Scientist: The target is a perlucin-like protein from Haliotis: MFSLKVLVIMCSMFGTAVGECPSGYLRHEESCYALIYIKASWAEAAVYCQAVGAHLAYVETASEQNFLEGLLGRSSSSLSTGYVWLGAIEYLVRGEWQWGFKGGKVVQTWWNPGSPEYISKNGERQACLTLTRSLGFKWNDEFCDVRHNFICETDAAEPGSLVG

The starting binder is a nanobody, numbered sequentially along its chain: EVQLVESGGGLVQAGGSLRLSCAASGFTFSYTYVGWYRQAPGKQRVVVASILLEFLTDYPDSVKGRFTISRDNAKNTVYLQMNSLKPEDTAVYYCAKGDVGSPDPRHWGQGTQVTVSS

Predicted complex (target, then binder):
Amino acid sequence: MFSLKVLVIMCSMFGTAVGECPSGYLRHEESCYALIYIKASWAEAAVYCQAVGAHLAYVETASEQNFLEGLLGRSSSSLSTGYVWLGAIEYLVRGEWQWGFKGGKVVQTWWNPGSPEYISKNGERQACLTLTRSLGFKWNDEFCDVRHNFICETDAAEPGSLVG
Amino acid sequence: EVQLVESGGGLVQAGGSLRLSCAASGFTFSYTYVGWYRQAPGKQRVVVASILLEFLTDYPDSVKGRFTISRDNAKNTVYLQMNSLKPEDTAVYYCAKGDVGSPDPRHWGQGTQVTVSS
């Protein structure tokens, strides 16, 4: 019988460690994503993702955007509304979007035609980011207190990491 | 193993109230989605209340304002307070544990019958 030490070395030699994602998350590149099928306001969704060690999803590359479009397309019939929260907000300067309060400036975007609209209603304005089902899950601005499904994101473990 | 045990069902007249309980075990309760579902005769099972954390709740319009879901993390128990009951609320009520990334629960209780008479 091989010692525990030898078994661990053999597993490492095969390079079988795929970046680890929590149960229910799907890996894309160095991140893990989960669609949460409960409706929440933007702030409630952000609090939930943070409580489980994640954050509302950031989309910084075309590869990430394409991945999320595919995920949501396959899950479309299960969505509670035609929109899904992402982690961007506009809170300091009109027209300037940020990933959460600490995630950095939004640079590359995938807006629906005519979005962002910046519509104001009853003293509230559309300042939170969604993916919109009707146009292939491109970006739309939305009132932050409206309740939608959302995507949590967390980092995948480094390839080859076996620390449990 | 995951276990969910409903209790508190029964017969009640229209306009009355019932409180259902769901005792949960076998999983990390505090961060887990839990929902109440019901299935009327000949119909599909549908969600009537859901809770994530202690405050993130959701209800379909048919019960909003009448039903309240809550949880007691110290007792690993989820409650459904049902007020202003109507005959159309008659169903078997199920407690279910959700899984991250899945729209449908894989773990269900045995159900408790609620019957609302006219």
């Amino acid at each position: 019988m091989f010692s525990l030490k030898v078994l661990v070395i053999m597993c490492s030699m095969f390079g079988t460690a795929v970046g680890e994602c929590p149960s229910g998350y799907l890996r894309h590149e160095e991140s893990c994503y989960a669609l949460i099928y409960i409706k929440a306001s933007w702030a409630e969704a952000a609090v939930y993702c943070q409580a489980v060690g994640a954050h509302l999803a950031y989309v910084e590359t075309a590869s990430e955007q394409n991945f999320l479009e595919g995920l949501l397309g396959r899950s479309s019939s299960s969505l509670s509304t035609g929109y899904v929260w992402l982690g961007a907000i506009e809170y300091l300067v009109r027209g300037e979007w940020q990933w959460g309060f600490k995630g950095g400036k939004v640079v590359q975007t995938w807006w629906n035609p005519g979005s962002p609209e910046y519509i104001s209603k009853n003293g509230e304005r559309q300042a939170c980011l969604t993916l919109t089902r009707s146009l292939g899950f491109k970006w739309n601005d939305e009132f932050c207190d409206v309740r939608h499904n959302f995507i949590c994101e967390t980092d995948a473990a480094e390839p080859g990491s076996l620390v449990g | 193993e995951v276990q969910l045990v409903e209790s508190g069902g029964g017969l009640v007249q229209a306009g009355g109230s019932l409180r259902l309980s769901c005792a949960a075990s076998g999983f990390t309760f505090s961060y887990t989605y839990v929902g109440w579902y019901r299935q009327a005769p000949g119909k599909q099972r549908v969600v009537v209340a859901s809770i994530l954390l202690e405050f993130l709740t959701d209800y379909p319009d048919s019960v909003k304002g009448r039903f309240t879901i809550s949880r007691d993390n110290a007792k690993n128990t989820v409650y459904l307070q049902m007020n202003s009951l109507k005959p159309e609320d008659t169903a078997v009520y199920y407690c279910a544990k959700g899984d991250v990334g899945s729209p449908d629960p894989r773990h269900w209780g045995q159900g408790t019958q609620v019957t609302v008479s006219s």

Colleague: Every structure and effect on binding here is calculated, not measured.

Scientist: The first trial is L52Y, in the binder's CDR2. Leu52 rests against the target's Ile38 and Tyr48. What happens?

Colleague: Computed binding goes down sharply, so the starting design remains our template. No reliable pose emerges, but tyrosine's larger, rigid ring may not fit where leucine does.

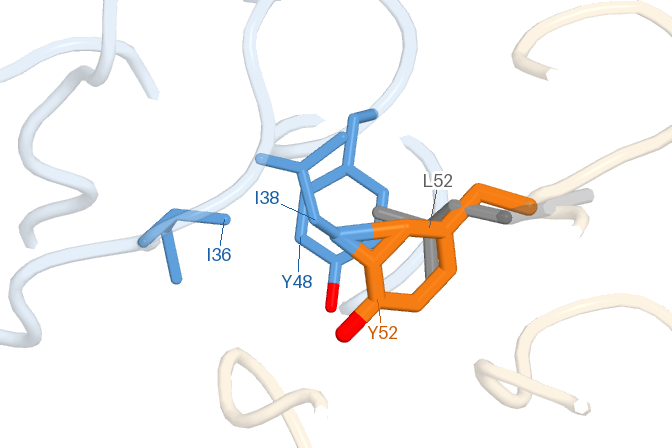
L52Y, with the old side chain gray, the new one orange, and target Ile36, Ile38 and Tyr48 blue. In every panel, a dashed line is a polar contact in that particular model; only those that persist from model to model count as bonds in the text.

Scientist: What about L56I? This CDR2 leucine touches the target's Ala40 and Glu44.

Colleague: Computed binding goes up a great deal, and this becomes the template. Ile56 keeps the Glu44 contact. Elsewhere, binder Tyr31 meets target Val52, and binder Gly101 forms a backbone-to-backbone hydrogen bond with target Leu35. Branching closer to the backbone may seat the nanobody so that its other loops reach the target.

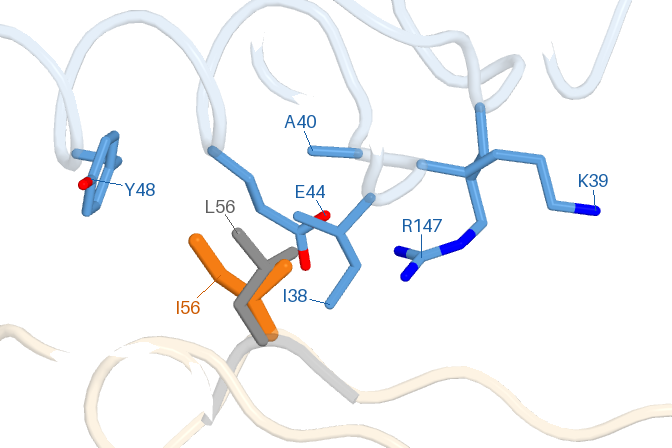
L56I beside target Ile38, Lys39, Ala40, Glu44, Tyr48 and Arg147.

Scientist: L53R replaces a CDR2 leucine lying against target Tyr48. How does it fare?

Colleague: It sends computed binding far down, and the template keeps Leu53. The model cannot place this variant with confidence. A long, charged side chain probably substitutes poorly for a compact hydrophobic one against that ring.

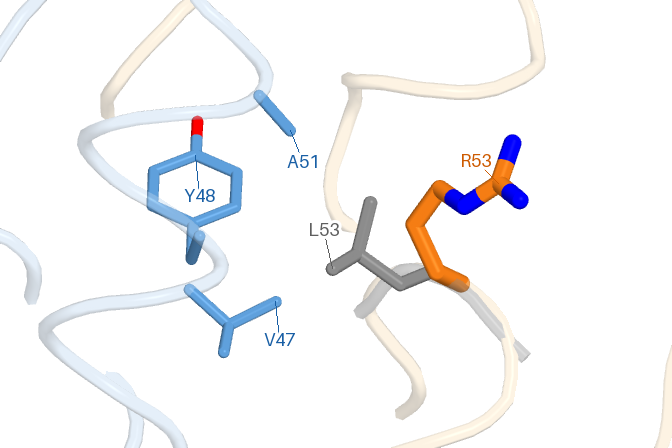
L53R laid onto the template's pose, near target Val47, Tyr48 and Ala51.

Scientist: In CDR1, Tyr31 contacts target Val52. What does Y31L do?

Colleague: Computed binding holds about level, so the change is not kept. Leu31 only grazes the target's Tyr48, Ala51 and Val52, suggesting that close packing here contributes little.

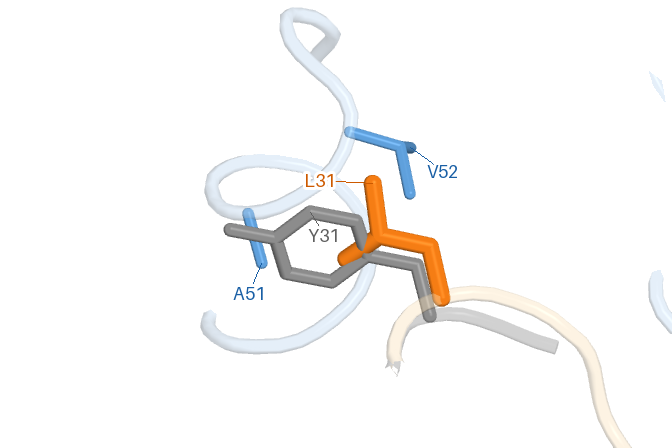
Y31L near target Ala51 and Val52.

Scientist: And S102F, in CDR3, where serine just brushes target Tyr37?

Colleague: There is no real shift in computed binding, and Ser102 stays. Phenylalanine also only skims Tyr37, while binder Gly101 loses its hydrogen bond to target Leu35. The added ring apparently finds no useful surface to cover.

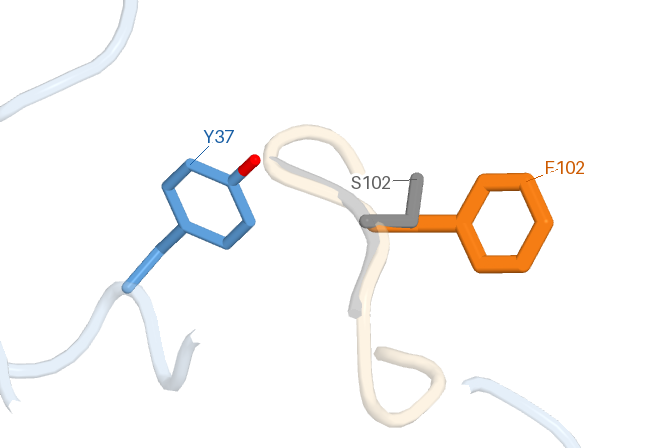
S102F next to target Tyr37.

Scientist: Thr57 in CDR2 hydrogen-bonds through its backbone to target Arg147. What comes of T57W?

Colleague: Computed binding goes down steeply, leaving the template as it is. There is no dependable pose to inspect. Although the bond uses the backbone, a side chain as bulky as tryptophan could keep that backbone from approaching the target.

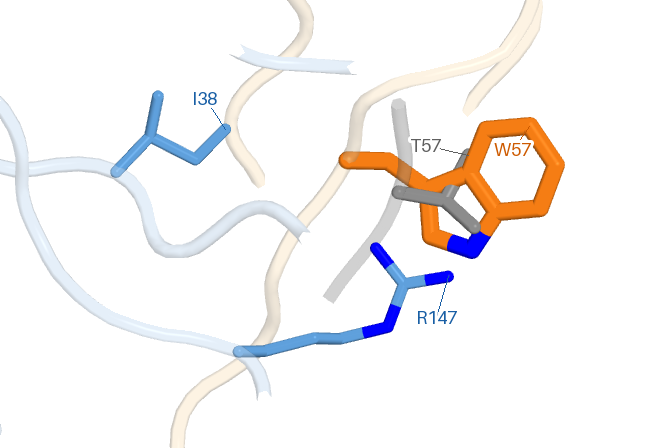
T57W with target Ile38 and Arg147.

Scientist: G98Y changes a CDR3 glycine that has no consistent contact with the target. What is the result?

Colleague: Computed binding goes up, and Tyr98 joins the template. It makes no lasting contact either. However, binder Tyr33 now meets target Tyr37, and binder Ile56 adds target Ile38 and Ala40, while the bond from binder Gly101 to target Leu35 disappears. The effect looks indirect: replacing flexible glycine may steady or reshape the loop.

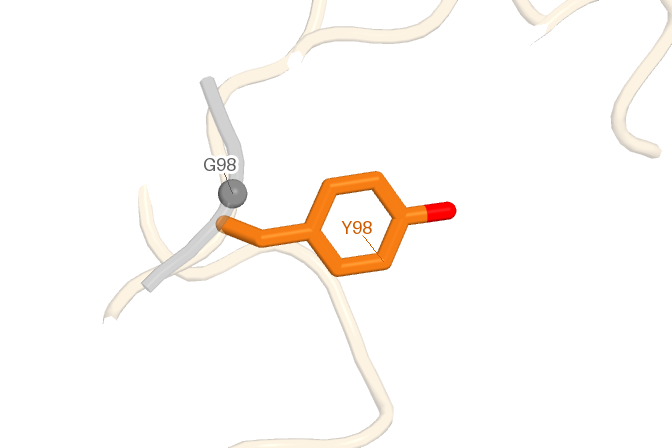
G98Y, with no target residue close enough to draw.

Scientist: The next trial pairs Y33L in CDR1 with R106S in CDR3. Binder Tyr33 touches target Tyr37 and Ile38, while binder Arg106 has no regular partner on the target. How does the pair do?

Colleague: Together they take computed binding up, and both enter the template. Leu33 retains only the Ile38 contact, and Ser106 makes no persistent one. The contacts do not explain the gain, and neither change can be credited alone.

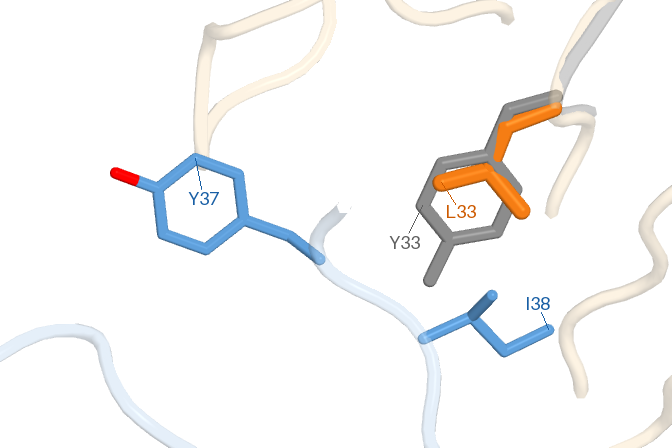
Y33L beside target Tyr37 and Ile38.

Scientist: Back at binder Thr57, with its backbone bond to target Arg147, what does T57I do?

Colleague: Computed binding is essentially unchanged, and the template retains threonine. Ile57 makes the same backbone bond, so the hydroxyl seems dispensable. Both residues are fairly compact and branch near the backbone, which fits the idea that tryptophan's problem is size or shape.

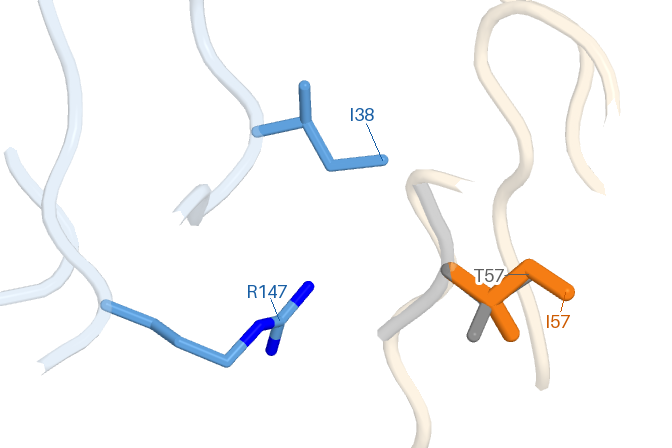
T57I with target Ile38 and Arg147.

Scientist: Binder Leu33 now sits against target Ile38. What about L33W?

Colleague: That leaves computed binding about where it is, so Leu33 remains. Tryptophan reaches both Tyr37 and Ile38 on the target. This position seems to accept hydrophobic side chains of quite different sizes, with little reward for reaching Tyr37.

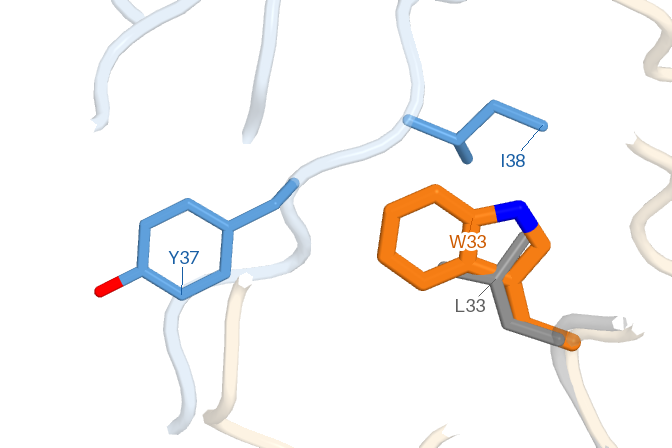
L33W beside target Tyr37 and Ile38.

Scientist: Gly101 in CDR3 lightly touches the target's Gly24, Leu35 and Tyr37. How does G101S compare?

Colleague: Computed binding hardly moves, and glycine stays. Ser101 lies against target Ala34 and hydrogen-bonds to the backbone of target Leu35, while binder Tyr31 gains a backbone hydrogen bond to target Tyr48. The new bonds may merely repay the cost of taking polar groups out of water.

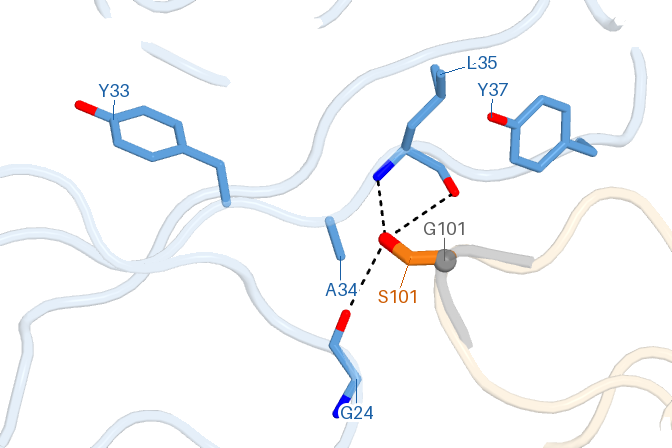
G101S among the target's Gly24, Tyr33, Ala34, Leu35 and Tyr37.

Scientist: In this template, binder Tyr31 contacts target Ala51 and Val52. What follows from Y31Q?

Colleague: Computed binding is much the same, so the template is unaltered. Gln31 keeps only the Val52 contact. As with leucine here, losing the aromatic ring appears to cost little.

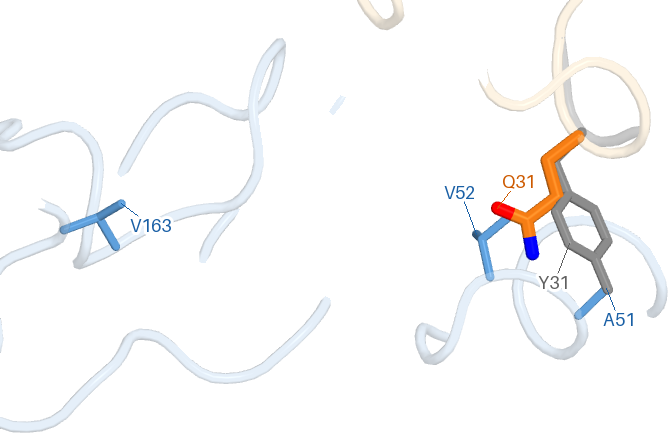
Y31Q near target Ala51, Val52 and Val163.

Scientist: Now take I56F with P103W. Ile56 in CDR2 touches target Ile38, Ala40 and Glu44, and Pro103 in CDR3 touches target Tyr37 and Ser78. What happens?

Colleague: Computed binding goes down by a wide margin, and neither change is carried forward. No trustworthy arrangement of the complex emerges. Phenylalanine could crowd isoleucine's site, or replacing proline with tryptophan could distort CDR3, but this trial cannot separate the two.

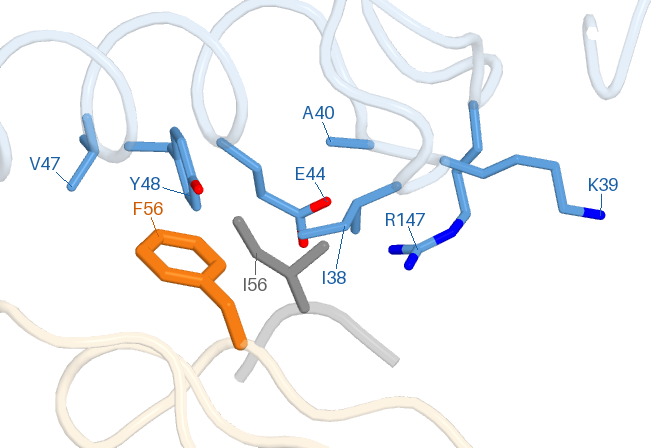
I56F amid target Ile38, Lys39, Ala40, Glu44, Val47, Tyr48 and Arg147.

Scientist: Phe55 in CDR2 leans on Glu44 and Val47 in a target helix. What does F55N do?

Colleague: Computed binding stays roughly even, and the template keeps Phe55. Asn55 scarcely reaches Glu44, while binder Tyr31 gains a backbone hydrogen bond to target Tyr48. Either the ring contributes little or the new bond offsets its loss.

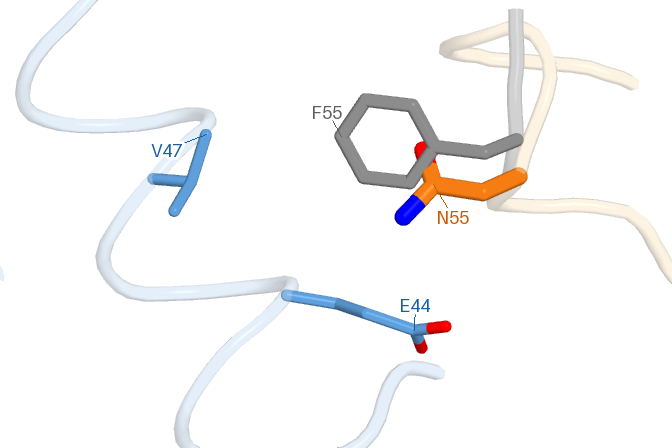
F55N next to target Glu44 and Val47.

Scientist: And L53F together with F55Y? In CDR2, Leu53 contacts target Tyr48, and Phe55 contacts target Glu44 and Val47.

Colleague: With that pair, computed binding goes down, so it is set aside. Phe53 touches target Tyr48 and Ala51, Tyr55 keeps only Glu44, and binder Tyr31 again gains the backbone bond to Tyr48. Since position 55 tolerates asparagine, extra bulk at 53 is a plausible cause, though neither change is tested alone.

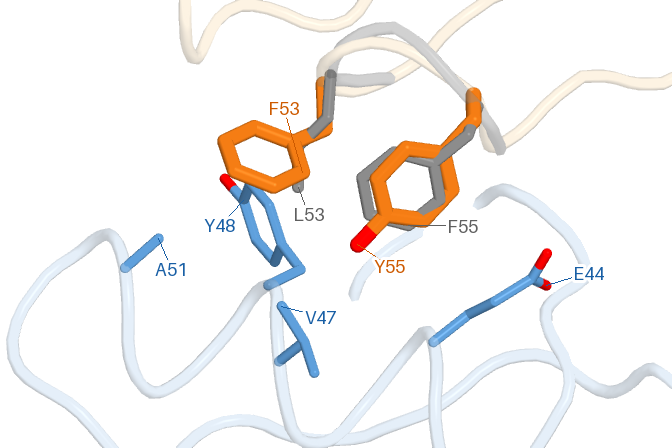
L53F and F55Y beside target Glu44, Val47, Tyr48 and Ala51.

Scientist: Which design comes out best overall?

Colleague: The template carrying Y33L, L56I, G98Y and R106S. Its computed binding is far above the starting design's, and its interface is predicted with confidence.

Its sequence is: EVQLVESGGGLVQAGGSLRLSCAASGFTFSYTLVGWYRQAPGKQRVVVASILLEFITDYPDSVKGRFTISRDNAKNTVYLQMNSLKPEDTAVYYCAKYDVGSPDPSHWGQGTQVTVSS

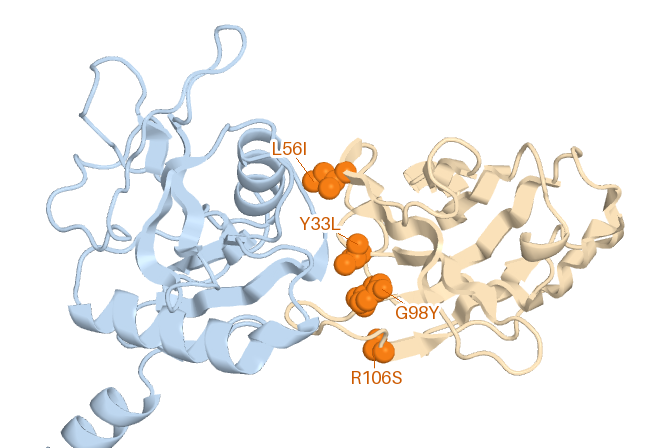
The whole final complex, with the target pale blue, the binder pale orange, and side chains that differ from the start as orange spheres.

Scientist: So what does this target want from a binder?

Colleague: The predictions favor an interface centered on CDR2, with medium-sized aliphatic side chains: Leu52 and Leu53 against target Tyr48, and Leu52 and Ile56 against target Ile38. Beside them, threonine or isoleucine at binder position 57 offers its backbone to target Arg147, and binder Asp58 forms salt bridges with target Lys39 and Arg147. In CDR3, Val100 covers target Gly24 and Tyr25, and Pro103 covers target Tyr37 and Ser78, though no trial isolates binder position 58, 100 or 103.

The predictions also favor tyrosine over glycine at binder position 98, and Leu33 with Ser106 as a pair. Binder positions 31, 33, 55, 101 and 102 each tolerate a change, but added contacts there do not necessarily raise computed binding. What the predictions warn against is arginine at 53 and aromatic bulk in the CDR2 core, clearly at 52 and 57 and possibly at 53 and 56.